Designing a minibinder against a DUF4348 protein

The site on this DUF4348 domain-containing protein from Bacteroidales posed a mixed chemical problem: acidic side chains lay among aliphatic and aromatic ones, mostly on strands and loops. A binder had to cover the greasy surface while accommodating charged groups that are costly to strip of water.

Target sequence: MLDNNKDNVNVIDSSLVDRPDEYSEDFNTFVEKFSREERFQMQRIKFPISVVVPDSEHEAMASMEEKISRYDWEQLDLTYDSTYLTRPYDQYYQVVRYKNDTAIVEIRGINNGIYADYYFALIDKKWYLVTLYEASF

Starting minibinder, 63 residues: MSREEFRRRLRAMKRAIRNGNSDIDGFLAEIYRRYGPHYYRVFKRAYKRMLRKFLEELEEERQ

All structures and binding effects here were computed, with nothing measured. The binder engaged mainly through helix 3, helped by its N-terminus and helix 1. Each design was made from the running best, initially the starting sequence, and its swaps were carried forward only where stated.

1. M1L/Y39E changed the N-terminal methionine, backbone-bonded to target G113, and a helix 3 tyrosine that lay against target I114 and F137 and hydrogen-bonded to their backbones and that of G113. With both swaps in, predicted affinity was lower. The pose shifted, L1 reached target F137, and E39 sat beside target D90. Like charges and the lost tyrosine bonds probably hurt, though neither swap was isolated.

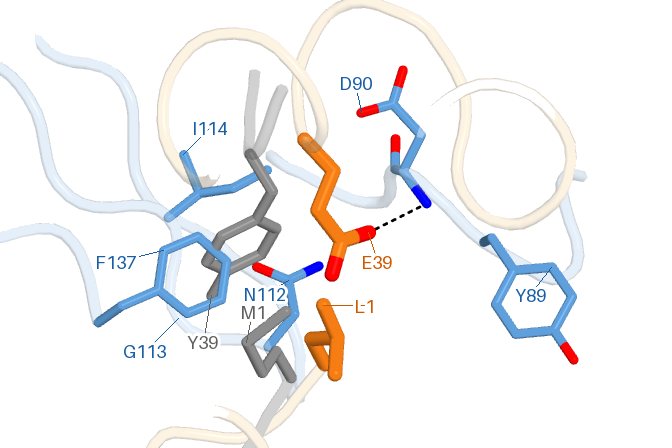
M1L/Y39E near target D90, G113, I114 and F137, with old side chains gray, new ones orange and target residues blue. In every panel, a dashed line is a polar contact in that particular model; the text counts only contacts that most of the models share.

2. R49H replaced a helix 3 arginine that rested on target M64 and formed a salt bridge with E66. Against the target, this made for an essentially unchanged binder in the model. Histidine touched both residues and hydrogen-bonded to E66, apparently an adequate substitute.

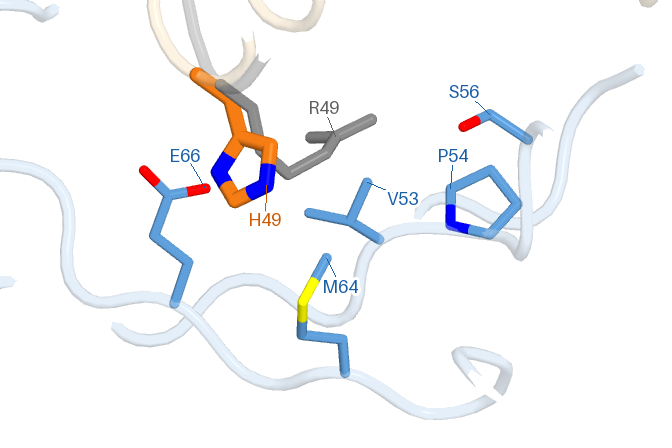
R49H beside target M64 and E66.

3. A46M/K48R altered a helix 3 alanine with no lasting target contact and a lysine that bonded to the target's D72 backbone and paired with its E74. From what the model said, the pair likely enhanced binding, and it became the running best. R48 kept those interactions and also packed against D72, while M46 found no consistent partner. The broader guanidinium group may have helped, but so might an indirect effect of methionine.

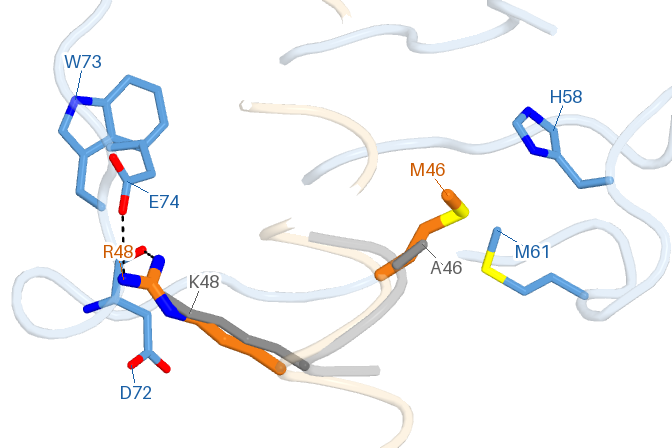
A46M/K48R with target M61, D72 and E74.

4. R7F/L10N, in helix 1, removed an arginine salt-bridged to target E59 and a leucine that grazed the same glutamate. Computed affinity fell. F7 lay against target E59 and A60, and N10 only brushed target S56. Losing the charge pair was a plausible cost, as was asparagine's poor fit to helices.

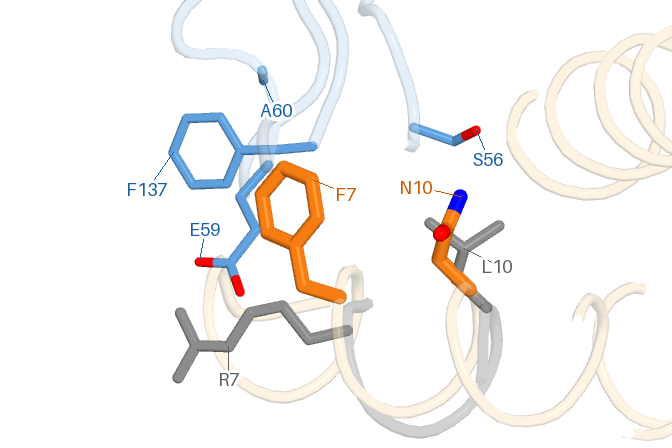
R7F/L10N near target S56, E59 and A60.

5. H38F replaced the helix 3 histidine that sat on target I107 and I114 and hydrogen-bonded to S136. It made for a far worse predicted binder. Phenylalanine kept both isoleucine contacts and added target Y92, but its ring could not supply the hydrogen bond, suggesting that this spot needed polarity as well as packing.

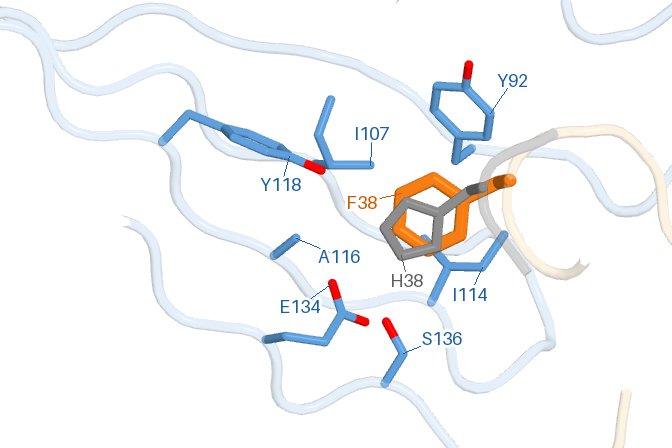
H38F among target Y92, I107, I114 and S136.

6. Y35H/K44Q changed a helix 2 tyrosine that skimmed target Y89 and D90, and a helix 3 lysine paired with target E74. According to the model, this likely had little effect on binding. H35 packed and hydrogen-bonded with D90, while Q44 stayed against E74 without the salt bridge. Gain and loss may have cancelled.

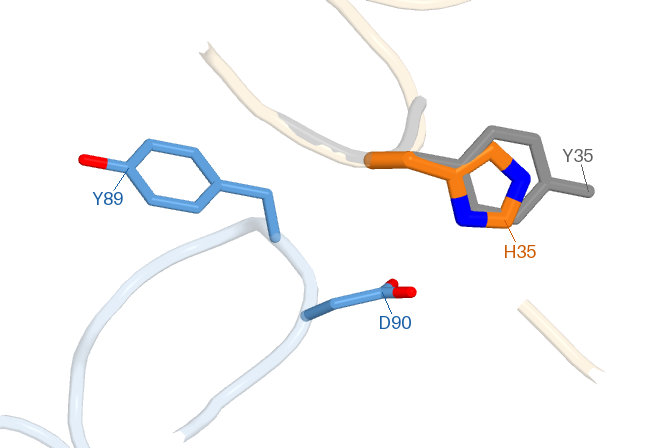
Y35H beside target Y89 and D90.

7. Y35T alone replaced that tyrosine, with its glancing approach to target Y89 and D90. Once it was in the sequence, predicted affinity was higher, and it joined A46M/K48R in the running best. T35 nestled against D90 and made a backbone-to-backbone hydrogen bond with it. The smaller side chain probably let the main chains approach.

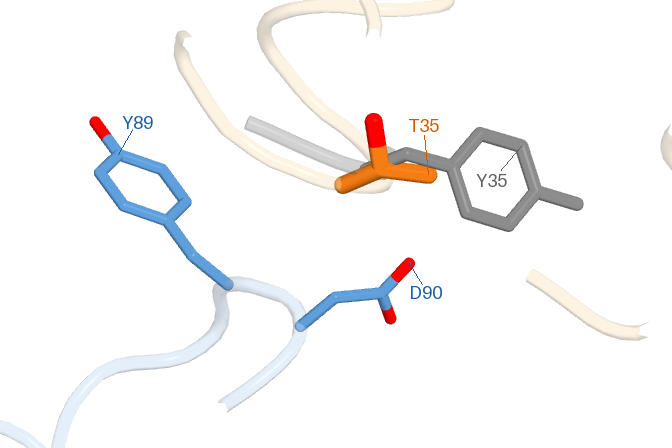
Y35T beside target Y89 and D90.

8. R45W/R48V removed two helix 3 arginines: R45 lay across target V51, E66 and I68, pairing with the glutamate, and R48 leaned on target D72. The modelled binder was far worse. It could not be placed reliably, so the new contacts were unknown, though losing positive charge beside acidic residues was a reasonable suspect.

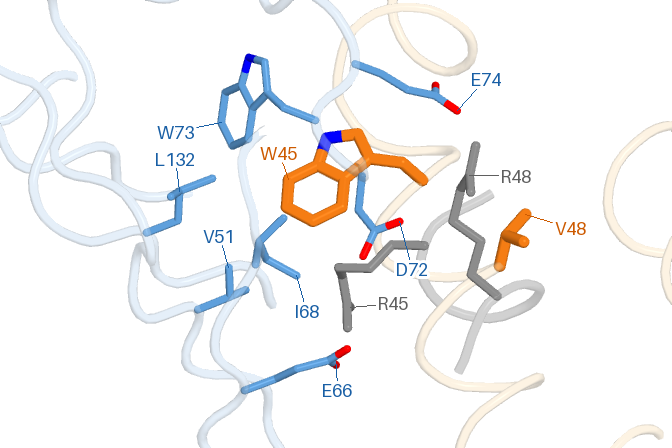
R45W/R48V with target V51, E66, I68 and D72.

9. H38L put an aliphatic side chain where histidine met target I107, I114 and S136. The calculation suggested diminished binding. Leucine contacted target Y92 and both isoleucines, but the S136 bond disappeared, as did the backbone bonds from binder M1 to target G113 and binder T35 to target D90. Hydrophobic contact again seemed insufficient.

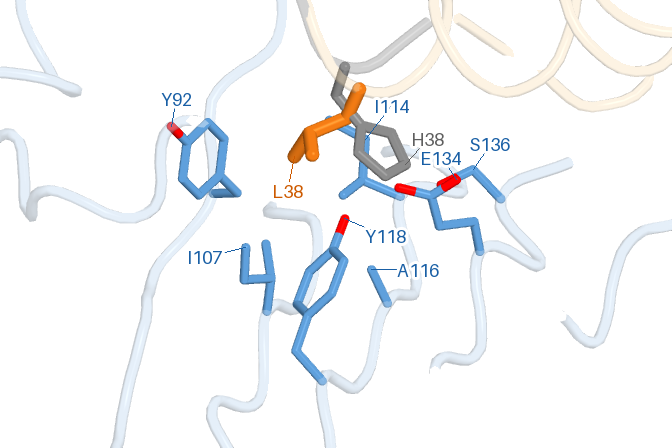
H38L among target Y92, I107, I114 and S136.

10. H38F/R49H exchanged the histidine bonded to target S136 and the arginine lying on target M64 and E66. Expected affinity was much lower. F38 touched target I114 and A116, while H49 scarcely reached target S56 and M64. Given the earlier single swaps, H38F was the likelier cause.

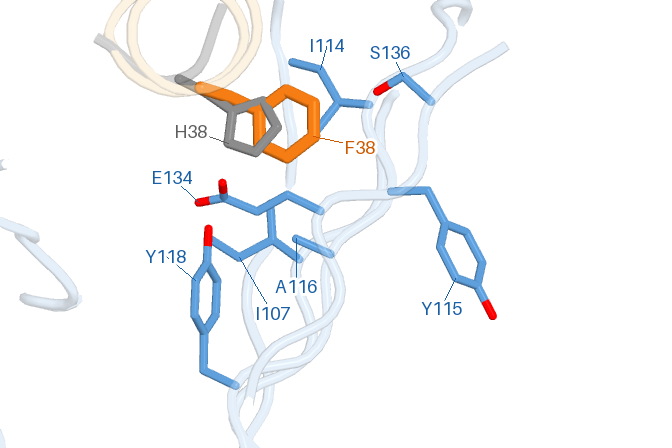
H38F near target I114, A116 and S136.

11. H38F was tried alone again, now alongside T35, at the position touching target I107, I114 and S136. It made for a much poorer binder by prediction. The ring contacted target Y92, I107, I114 and Y118, yet the S136 bond and the same backbone bonds as in design 9 were lost. Wider packing apparently could not compensate.

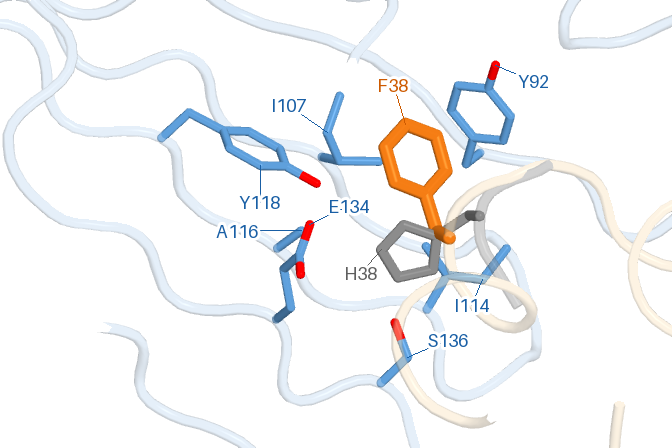
H38F among target Y92, I107, I114 and Y118.

12. V42T introduced a hydroxyl at a helix 3 valine that abutted target E134. From the model, it likely weakened binding. T42 touched target P54 and S136 and bonded to the E134 and S136 backbones, but binder M1, T35 and P37 lost interactions with target G113, D90 and Y89, respectively. The local gains may have cost the binder its seating elsewhere.

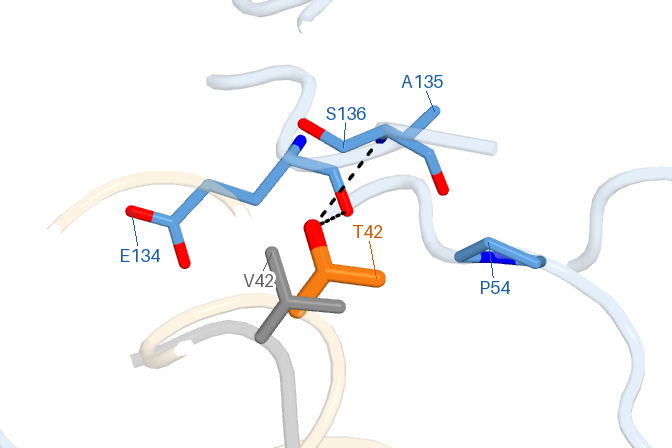
V42T near target P54, E134 and S136.

13. Y32F/Y39Q changed a helix 2 tyrosine at the fringe of target Y89 and the tyrosine bonded to the target's G113, I114 and F137 backbones. Predicted affinity dropped sharply. No trustworthy pose emerged to explain it. Loss of Y39 would fit design 1, although both designs carried a second swap.

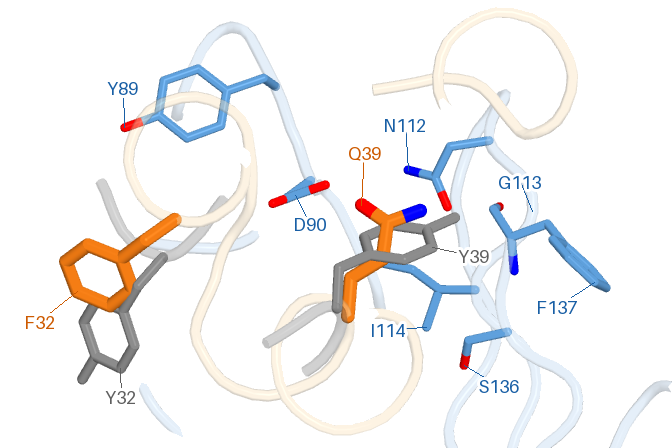
Y32F/Y39Q with target Y89, G113, I114 and F137.

14. L10R replaced a helix 1 leucine in marginal contact with target H58. This made for a worse computed binder. Arginine merely grazed target S56, and the contacts did not explain the decline.

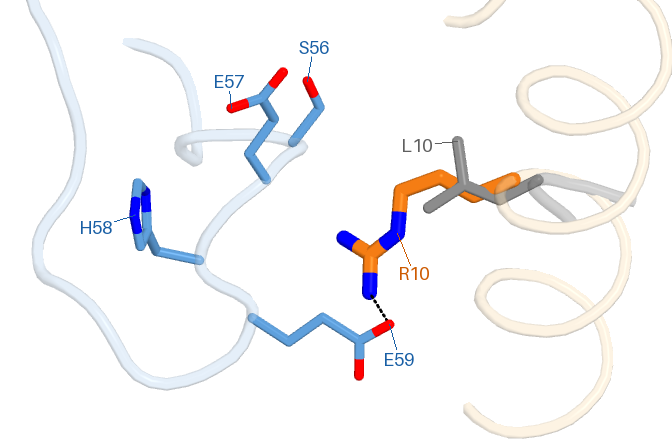
L10R near target S56 and H58.

15. R34N/R49H changed a helix 2 arginine that brushed target P88 and the arginine on target M64 and E66. The model indicated little effect on binding. N34 had no persistent partner, and H49 retained both packing contacts, so neither positive charge appeared essential.

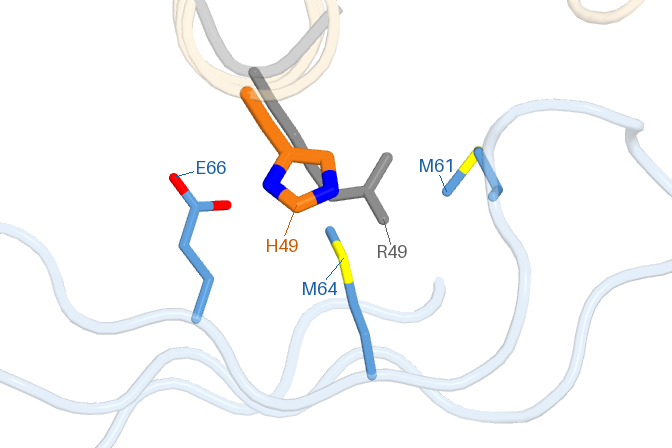
R49H with target M61, M64 and E66.

16. P37W/H38Y enlarged neighbouring helix 3 residues, the proline on target Y89 and the histidine bonded to target S136. With both present, computed affinity was far lower. W37 reached target L76, Y92 and I107, while Y38 bonded to the target's Y115 and A135 backbones instead. Binder T35 lost its bond to target D90, perhaps because the added bulk disturbed the fit.

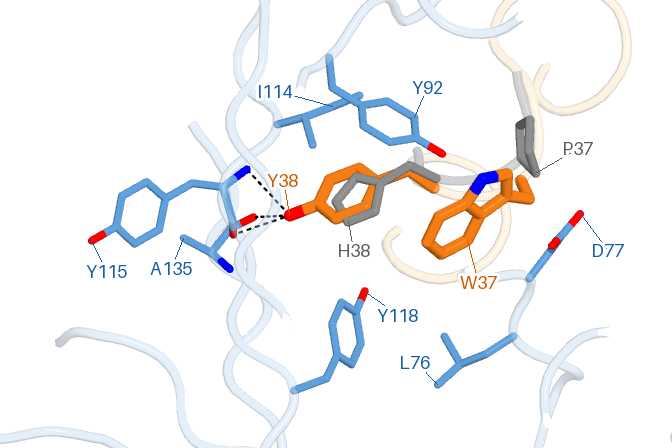
P37W/H38Y among target L76, Y92, Y115 and A135.

17. M1R/R3M replaced the methionine whose backbone bonded to target D90 and G113, and a helix 1 arginine resting on target F137. The predicted binder was much worse. R1 held no stable contact, although M3 packed against target M61 and F137. Release of the N-terminus may have mattered, but the swaps were not separated.

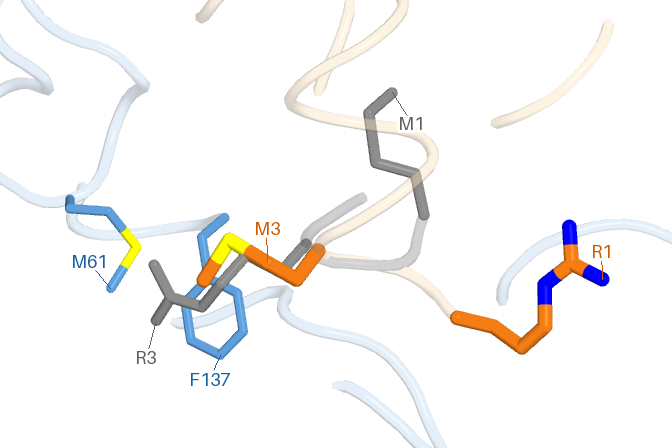
M1R/R3M near target M61 and F137, with the old binder laid onto the new pose.

18. R45A/R52E, in helix 3, truncated the arginine spanning target V51, E66 and I68 and reversed the charge of one just reaching E66. In the model, binding likely diminished. A45 lost touch with the target and E52 sat near target D72, so both lost contact and repulsion could have contributed.

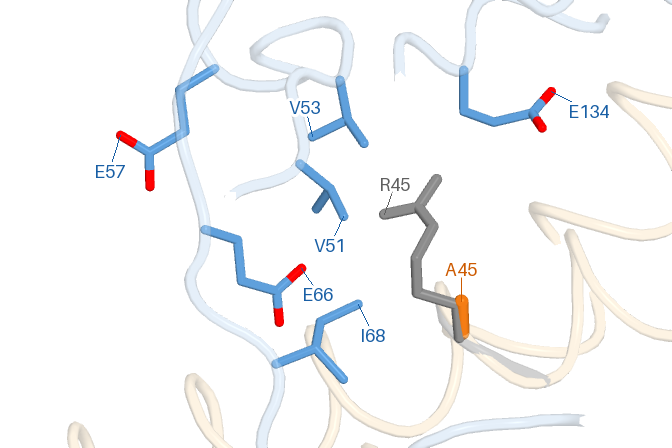
R45A with target V51, E66 and I68.

19. R41E reversed the charge of a helix 3 arginine that bonded to the target's E74 and Q75 backbones and lay on its L76. Once it was in, predicted affinity was far lower. Glutamate sat close to target E74. It probably suffered both from repulsion and from being unable to donate arginine's hydrogen bonds.

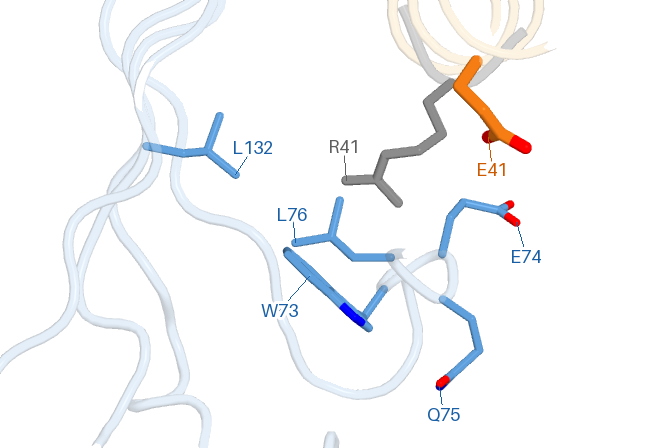
R41E beside target E74, Q75 and L76.

The overall best was design 7, carrying Y35T/A46M/K48R. It was predicted to bind far better than the start, with a confidently modelled interface.

Final sequence: MSREEFRRRLRAMKRAIRNGNSDIDGFLAEIYRRTGPHYYRVFKRMYRRMLRKFLEELEEERQ

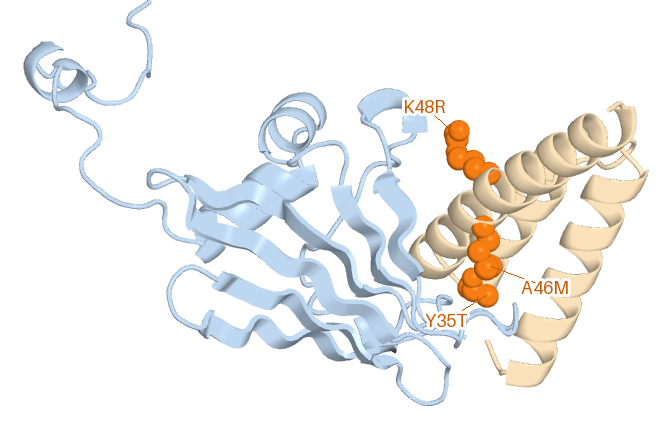
The final complex, with the target pale blue, the binder pale orange and the side chains changed by Y35T/A46M/K48R as orange spheres.

The predictions favored a helix 3 that combined packing with specific polar bonds: histidine at 38 for target I107, I114 and S136, arginine at 41 for the target's E74 and Q75 backbones and, on the evidence of paired swaps, tyrosine at 39 and arginine at 45. They also favored a small threonine at 35 against target D90, methionine at 46 together with arginine at 48, and probably an N-terminus held against target G113. Binder position 49 accepted either arginine or histidine. The changes to avoid were hydrophobic or bulkier replacements at 38, threonine for valine at 42, polar replacements at 10, and acidic side chains near target D72, E74 or D90.